# Side-chain replacements in a minibinder against a TetR-family regulator

Target, a TetR-family transcriptional regulator from Actinomycetes (possibly one domain of it): MSEATRRERLRAETERDILTQARALLTEKGRDSVTLRAIARELGITAPALYRYYDSREALLARLCEVVCEDLENTLGALLAEVPDTAPVDQQVYLVCRGFRRWALDHPQEFSLVFASTDGDYVAGREVAAPEEHVRDRFGRVFLEIAARLVASHPFPDEVPAGVSDLLHEDLAVYQQVLINQIEARGVRVDERTLDQAAIFHILQAWVRIYGHVALEVFGRFPFAVTNPEEMYDQMLAQLLGELGLRG

Starting binder, 67 residues: MFFLTPYEYDFFILMAIWRQEGRSEEGREAERALERLIRRGLESESEDARKFAAAALPAFERVRRRQ

Modelled complex:
Amino acid sequence: MSEATRRERLRAETERDILTQARALLTEKGRDSVTLRAIARELGITAPALYRYYDSREALLARLCEVVCEDLENTLGALLAEVPDTAPVDQQVYLVCRGFRRWALDHPQEFSLVFASTDGDYVAGREVAAPEEHVRDRFGRVFLEIAARLVASHPFPDEVPAGVSDLLHEDLAVYQQVLINQIEARGVRVDERTLDQAAIFHILQAWVRIYGHVALEVFGRFPFAVTNPEEMYDQMLAQLLGELGLRG
Amino acid sequence: MFFLTPYEYDFFILMAIWRQEGRSEEGREAERALERLIRRGLESESEDARKFAAAALPAFERVRRRQ
């Protein structure tokens, strides 16, 4: 092993230690406790030494979000790997969506960091994000895999709801390209006529319902009249799959 | 959006601001930011960014013509 390779390995190990400590603070004390000073204190190093790895709290939190998203993707992917690729698609959807809910409830601080943070959102005067310098949200890849299998094996309703404006159609068209790019990057061919704007509309609506339920549970805002939110979630998933024509 | 890069997310946020604010100062700033965003994507070494920007450009131009 070369000295350059050894130096790279040692630097990577130190960065891993920083992120491990950052995640520990997040989990135990919440997002506000994750500071460069707190991490330096926990690792027994100086703040200037830590600054050589992360030059701001925002940079650290962005990297931590990436790590959390990777873990979520791996968790959901492992669930999918436990069933054959030929399993009914509705079974795969239930498995992933139930896994997402379980993960979120078990990791509320990580969920909040990834899904409820406004850090990095555009604000007036901020330079727009560079197209080459950011990491794609890895969480969505498992859902994109499921969506691709869905579209390949099942005809969606071929219409967007009547009265949808040109503006919404334009948004759907742009997002269609995002999904096609992501699915094809995984080596799966996607026909634009199969993954059309109607499919995009239904996929986005499905996500809103799934995320909304889970977020309400995690943040303690789920309606108090429901003492079994798990069953409510399962019924919502069944209803959603029926709307997509997947009840079979 | 959980399926988007920060670059792609900025596009949708800026489009929402521009559509809502119209000809206000905030709307004009969003329009200029969108122009930069799309130009950089079209010129990017990333194929994903080029494809995204190519899809984004017609949507942007249609809104601009209506303003």
């Amino acid at each position: 092993m070369s000295e350059a390779t050894r130096r790279e390995r040692l630097r990577a190990e130190t960065e891993r230690d920083i992120l491990t400590q950052a995640r520990a603070l997040l989990t135990e004390k919440g997002r506000d406790s994750v500071t460069l000073r707190a991490i330096a204190r926990e690792l027994g190093i100086t703040a200037p030494a830590l600054y050589r790895y992360y030059d701001s709290r925002e940079a650290l939190l962005a990297r931590l979000c990436e790590v959390v998203c990777e873990d979520l993707e791996n968790t959901l992917g492992a669930l999918l790997a436990e069933v054959p690729d030929t399993a009914p698609v509705d079974q795969q959807v239930y498995l992933v969506c139930r896994g997402f809910r379980r993960w979120a409830l078990d990791h509320p601080q990580e969920f909040s960091l990834v899904f409820a943070s406004t850090d990095g959102d555009y604000v007036a005067g901020r330079e727009v994000a560079a197209p080459e310098e950011h990491v794609r949200d890895r969480f969505g890849r498992v859902f994109l895999e499921i969506a691709a299998r869905l579209v390949a094996s099942h005809p969606f309703p071929d219409e967007v709801p009547a009265g949808v404006s040109d503006l919404l159609h334009e948004d759907l068209a742009v997002y269609q390209q995002v999904l096609i790019n992501q699915i094809e990057a995984r080596g799966v061919r996607v026909d634009e006529r199969t993954l059309d704007q109607a499919a995009i509309f239904h996929i986005l609506q499905a996500w809103v319902r799934i995320y909304g339920h889970v977020a309400l549970e995690v943040f303690g805002r789920f309606p108090f009249a429901v003492t079994n939110p798990e069953e409510m979630y399962d019924q919502m998933l069944a209803q959603l799959l029926g709307e997509l024509g997947l009840r079979g | 959006m959980f399926f988007l890069t920060p670059y792609e997310y900025d596009f949708f946020i800026l489009m929402a601001i521009w559509r809502q604010e119209g000809r206000s100062e905030e709307g004009r700033e969003a329009e200029r930011a969108l122009e930069r965003l799309i130009r950089r994507g079209l010129e990017s070494e990333s194929e994903d960014a080029r494809k995204f920007a190519a899809a984004a450009l017609p949507a942007f131009e249609r809104v601009r013509r209506r303003q």

The binder has three helices, which face a site made of both helices and loops. The target's helices offer a nonpolar patch at V174, Y175 and V178, with the acidic E170 and D171 beside it and further hydrophobic surface around L144 and W207. A long target loop supplies Y122, R126 and the stretch from V128 to P131.

All structures and outcomes here are computed, not measured in experiments. Each candidate is made from the best design so far and compared with it.

## Helix 3 and the target's helical face

The first candidate replaces F with I at position 52, in binder helix 3, and ranks about the same as the start, which is retained. F52 rests against target V174 and V178, whereas I52 keeps V178 and meets Q177. Elsewhere, binder E8 loses its salt bridge to target R136 and binder Y9 gains a hydrogen bond to target D121, among other shifts. A branched nonpolar side chain appears to serve here about as well as a ring.

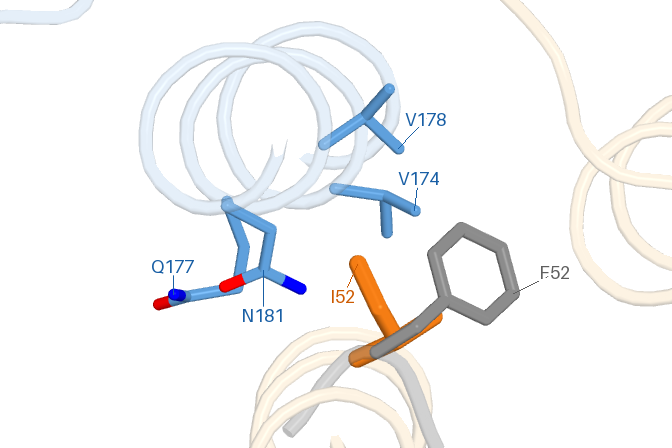
F to I at binder position 52, with the old side chain in gray, the new one in orange and target V174, Q177, V178 and N181 in blue. Each close-up shows one of several predicted models, with close polar atoms joined by dashes; the text counts only contacts that most of the models share.

Further along helix 3, R to Q at position 62 is predicted to be harmless but brings no gain and is not kept. R62 lies against target E170 and forms a salt bridge with it. Q62 preserves the contact without the charge, which suggests that this ion pair contributes little.

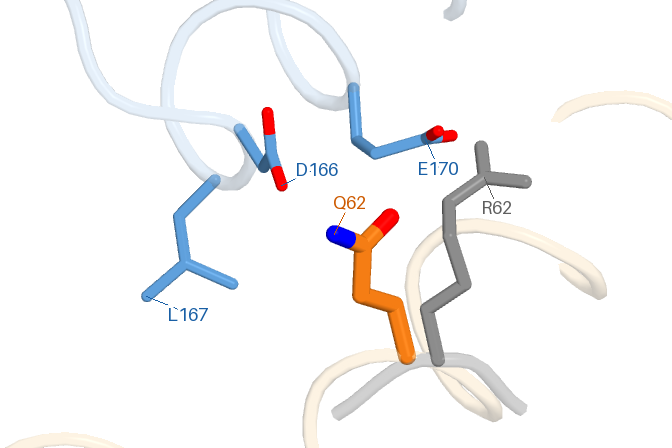
R to Q at binder position 62, beside target D166, L167 and E170.

## The binder's N-terminal loop and the start of helix 1

With Y to L at position 7, early in helix 1, the candidate ranks far worse. Y7 covers A129, A130 and P131 of the target loop, and the leucine variant cannot be placed reliably on the target. Aromatic rings often stack well against proline and flat backbone, so the missing ring is a plausible cause.

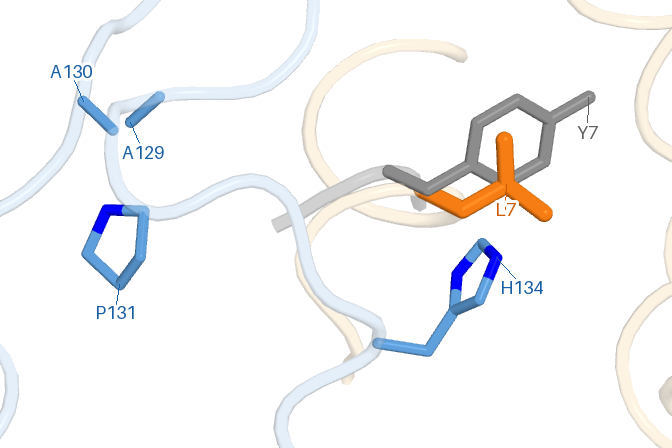
Y to L at binder position 7, with target A129, A130, P131 and H134.

Together, L to R at position 4 in the N-terminal loop and R to V at position 66 in helix 3 are expected to hurt badly. L4 sits on target Y175 and V178, while R66 pairs with target E170. The variant has no dependable binding arrangement from which to read new contacts. Placing a charge on a nonpolar patch, removing a salt bridge, or both could be responsible.

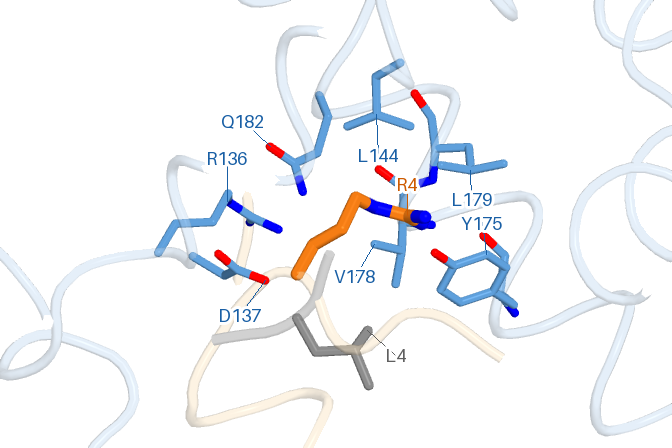
L to R at binder position 4, with the variant laid onto the earlier design's pose near target L144, Y175, V178 and Q182.

F to M at position 3, also in the N-terminal loop, leaves the ranking essentially unchanged, so the start remains the best design so far. F3 touches target G140, F143, L144, Y175 and W207. M3 keeps only L144 from this group, along with the hydrogen bond from its backbone to target Q182. The ring's wider reach seems dispensable, although new contacts elsewhere, such as binder F2 with target Y175, may compensate.

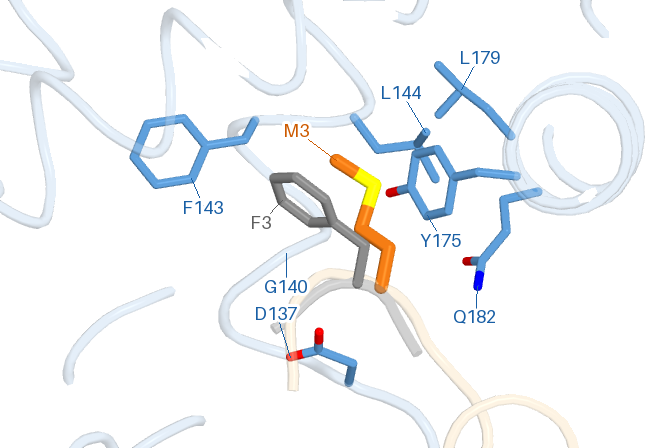
F to M at binder position 3, among target G140, F143, L144, Y175 and Q182.

## The surface around target V174 and E170

A candidate combining F to Y at position 11, in helix 1, with R to A at position 62 ranks better, and both replacements are carried forward. Y11 lies on target V174 as F11 does, while A62 gives up the salt bridge and only grazes target E170. Nearby, binder R19 gains a hydrogen bond to the backbone of target L167. Binder P6 and A49 also reach target E133 and P131, respectively, as contacts with target R136 are lost. The benefit may come from a small resettling of the interface, and it cannot be assigned to either replacement.

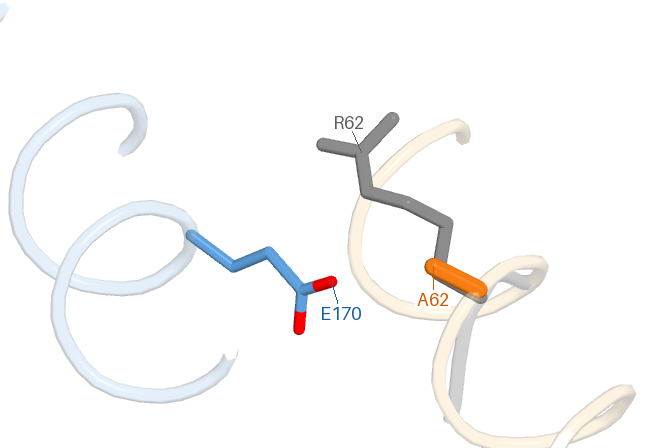
R to A at binder position 62, opposite target E170.

## The target's long loop and the surface near Q182

The pairing of L to Y at position 37, in helix 2, with A to V at position 49, in helix 3, is predicted to be very harmful. Y37 trades the leucine's contact with target V128 for a hydrogen bond to the backbone of target A129. V49 does not maintain the alanine's contact with target P131, and binder Y7 loses touch with target A129 and A130. Both new side chains are larger, so either may disturb the fit against the loop.

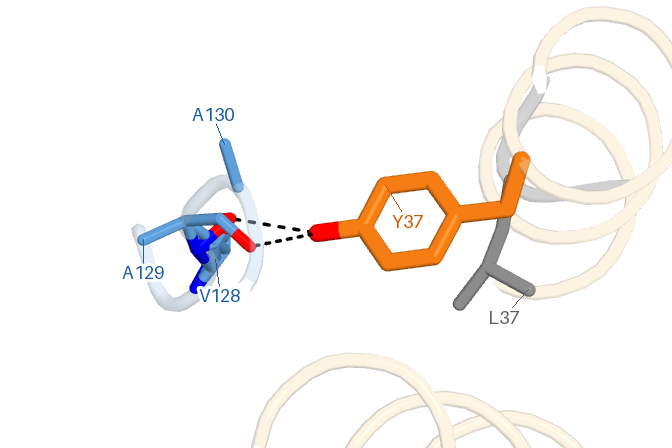
L to Y at binder position 37, next to target V128, A129 and A130.

F to V at position 3 with E to Y at position 8, in helix 1, ranks worse. V3 retains the backbone hydrogen bond to target Q182 but loses the packing against G140, F143 and L144. Y8 stays on target V178, like E8, and adds a hydrogen bond to N181, while binder L4 loses its own contact with V178. Valine may be too short to reach target L144, which the tolerated methionine still touches, or the tyrosine may crowd binder L4.

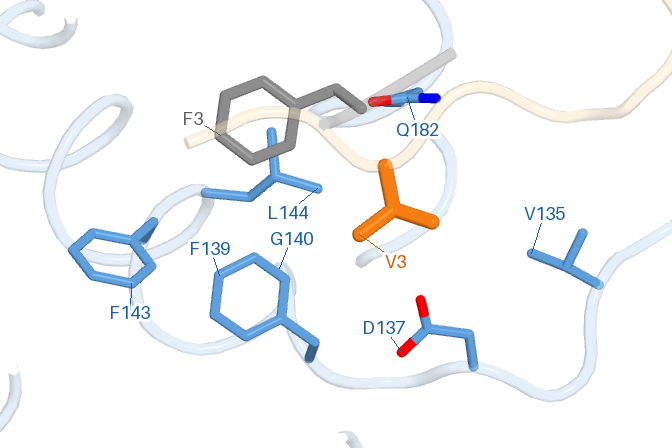
F to V at binder position 3, with target G140, F143, L144 and Q182.

The next candidate carries D to M at position 10, in helix 1, and A to I at position 56, in helix 3, and it ranks far worse. D10 holds the target loop through a salt bridge to R126 and a hydrogen bond to the A129 backbone, a role that methinine's uncharged side chain is unlikely to fill. A56 only brushes target V174, and isoleucine may not fit in its place. The modelled complex is too uncertain to distinguish these explanations.

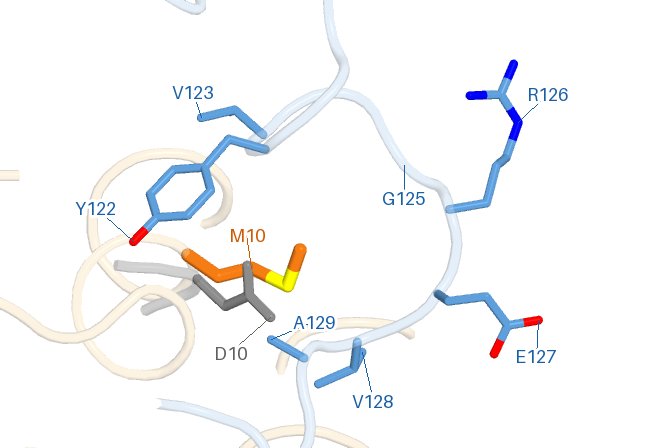
D to M at binder position 10, beside target Y122, R126, V128 and A129.

## The target's acidic edge and aromatic patch

On its own, R to V at position 19 in helix 1 is expected to hurt greatly. R19 forms salt bridges with target E170 and D171, lies against L167 and donates a hydrogen bond to the L167 backbone. With valine, no convincing placement of the binder emerges. This acidic edge probably needs the reach and positive charge of arginine, neither of which valine offers.

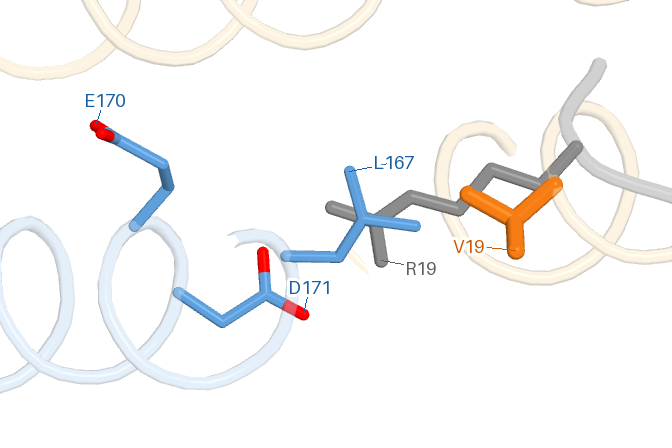
R to V at binder position 19, facing target L167, E170 and D171.

F to P at position 2, in the N-terminal loop, together with A to R at position 62 makes no appreciable difference and is not adopted. F2 contacts target F139 and W207, whereas P2 contacts F115 and F139. R62 recovers its salt bridge to target E170, while binder R19 loses its hydrogen bond to the target L167 backbone. The result again suggests little net value in the ion pair at position 62, although the replacements could offset each other.

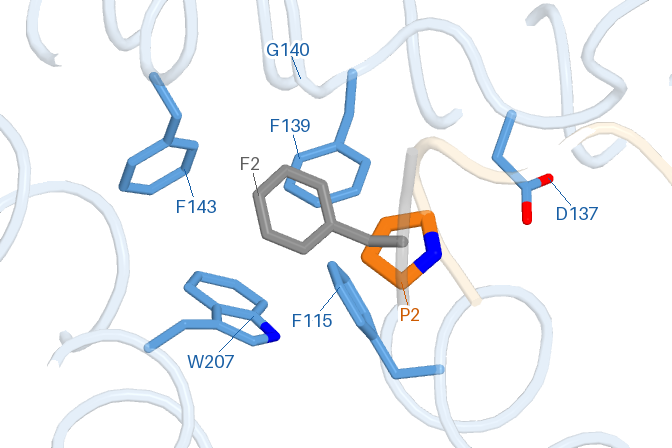
F to P at binder position 2, near target F115, F139 and W207.

## The target loop from G120 to P131

Y to R at position 9, in helix 1, and R to M at position 40, in helix 2, are jointly predicted to be helpful, and this candidate becomes the best design so far. Y9 makes only glancing contact with target D121 and Y122, whereas R9 forms a hydrogen bond to the backbone of target G120. M40 keeps the arginine's contact with target P131 and adds V128, and binder I13 now meets target D121. A positive charge near that aspartate and a flexible nonpolar chain on valine and proline both make chemical sense, but their separate contributions are unknown.

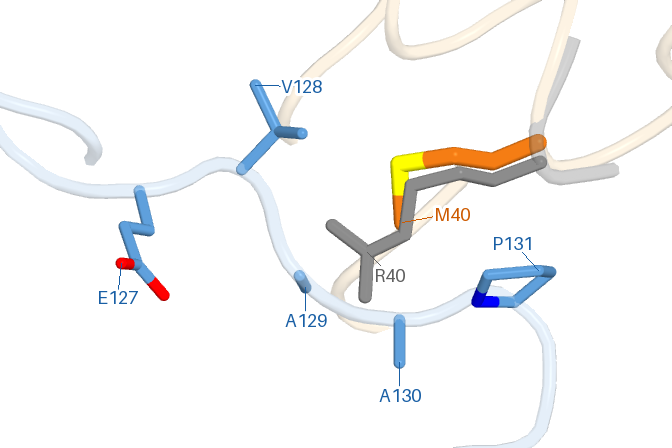
R to M at binder position 40, along the target loop from E127 to P131.

## The two ends of the binder

Near the end of helix 3, V to Q at position 63 ranks better and is carried forward. V63 is at the margin of contact with target L167 and E170, and Q63 is similarly marginal to L167. The contacts do not explain the gain. One possibility is that a polar side chain better suits the rim of the interface.

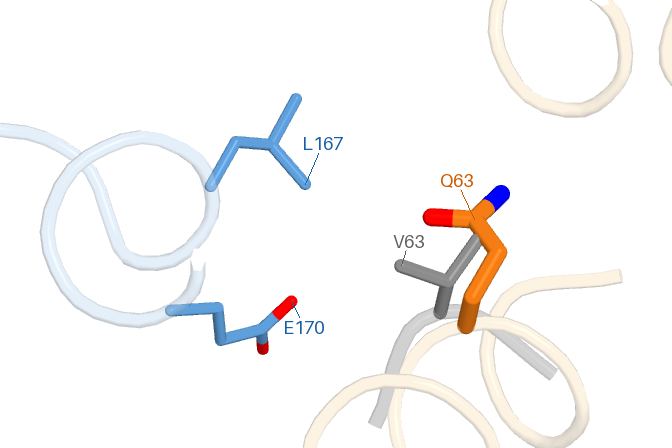
V to Q at binder position 63, near target L167 and E170.

At the other end of the chain, F to V at position 2 combined with L to D at position 4 is predicted to be harmful. V2 preserves the phenylalanine's contacts with target F139 and W207. D4 loses the leucine's contact with target Y175 and scarcely reaches V178. This points toward position 4, as does the earlier candidate with arginine there, although neither tests a charge at that position alone.

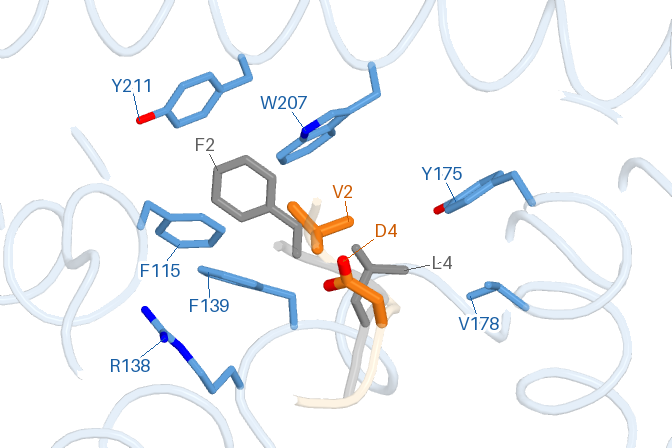
F to V at binder position 2 and L to D at position 4, with target F139, Y175, V178 and W207.

## Contacts around target P131 and N181

The candidate with M to E at position 40 and D to Q at position 48, early in helix 3, ranks worse. In the best design so far, M40 spans target V128, A130 and P131, but E40 finds no lasting partner. Q48 keeps the aspartate's interactions with target N181 and adds a hydrogen bond to that residue's backbone. The binder also shifts, separating its F3 from target L144 and its Y7 from target A130, and breaking a salt bridge between its R9 and target D121. A carboxylate facing a nonpolar stretch is the likelier cause, though it is not isolated.

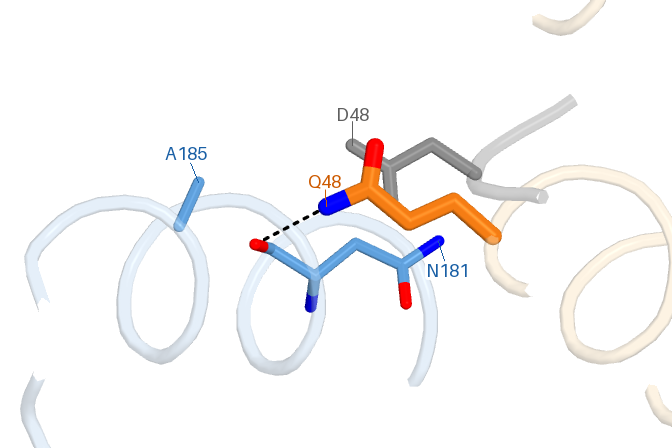
D to Q at binder position 48, beside target N181 and A185.

Y to F at position 7 is predicted to be neutral, and the tyrosine stays. Both rings lie on target A130 and P131. Set beside the large penalty for leucine, this suggests that the aromatic ring matters here and the hydroxyl group does not.

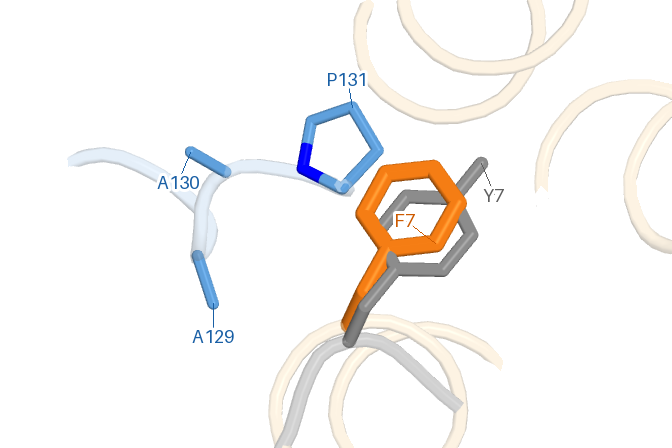
Y to F at binder position 7, with target A129, A130 and P131.

The ranking also holds level for D to T at position 48, which is not kept. T48 contacts target N181 and bonds to it through the binder backbone, just as D48 does. A main-chain hydrogen bond needs no particular side chain, which may explain the tolerance.

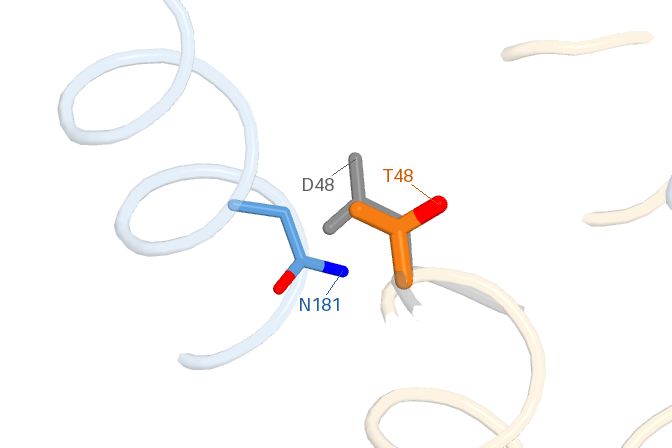
D to T at binder position 48, next to target N181.

## Contacts at target F139 and G125

F to P at position 2 with E to R at position 29, in helix 2, ranks about the same, and neither replacement is retained. P2 loses the contact with target W207 and only skims F139. R29 gives up the glutamate's hydrogen bond to the target G125 backbone and finds no stable substitute. Both sets of original contacts therefore appear to be peripheral.

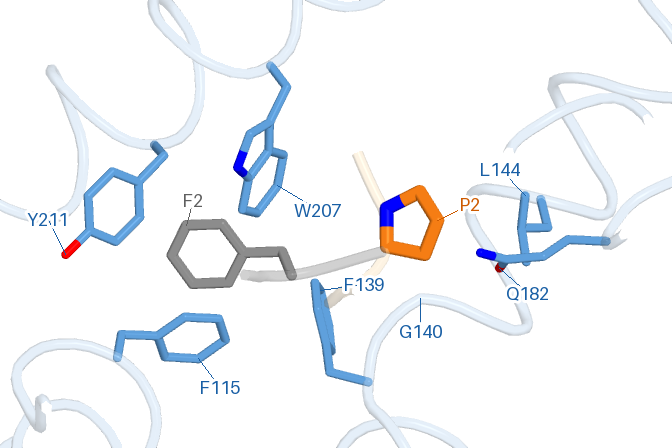
F to P at binder position 2, with target F115, F139, L144 and W207.

## The interface as a whole

The best design overall: MFFLTPYERDYFILMAIWRQEGRSEEGREAERALERLIRMGLESESEDARKFAAAALPAFEAQRRRQ

This design ranks far better than the start, and its interface is predicted with confidence. It carries Y to R at position 9, F to Y at position 11, R to M at position 40, R to A at position 62 and V to Q at position 63.

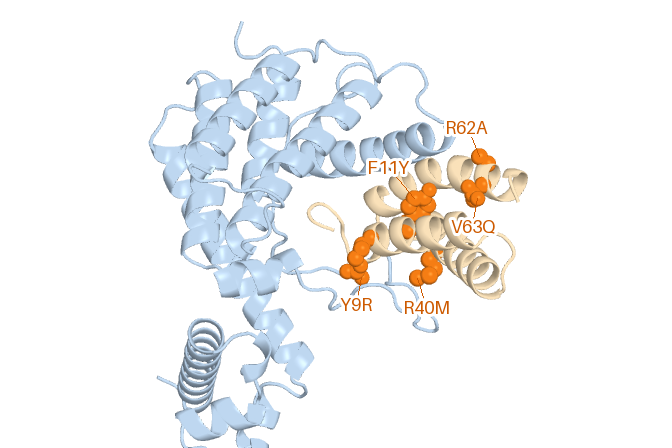
The whole final complex, with the target in pale blue, the binder in pale orange and the side chains that differ from the start as orange spheres.

The predictions favor a binder that engages the target's long loop and helical face together. The clearest evidence, from single replacements, supports an aromatic ring at binder position 7 against target A130 and P131, and a long, positive side chain at position 19 against target E170 and D171. Glutamine is also favored over valine at position 63.

Paired replacements give more tentative support to an acid at binder position 10 for target R126, arginine at position 9 near target D121, and methionine at position 40 over target V128 and P131. They also point to leucine at position 4 on target Y175 and V178, and to a nonpolar side chain at position 3 long enough to reach target L144. Binder Y11 and A62 are favored as a pair, while positions 2, 29, 48 and 52 each accept an alternative without evident cost.

The predictions disfavor removing the ring at binder position 7 or putting a short nonpolar residue at position 19. With less certainty, they also argue against charge at position 4, an acid at position 40, loss of the acid at position 10, and extra bulk at positions 37, 49 and 56. Several candidates gain a hydrogen bond while losing nonpolar contacts and rank worse, so preserving the close fit appears to matter more than adding polar bonds.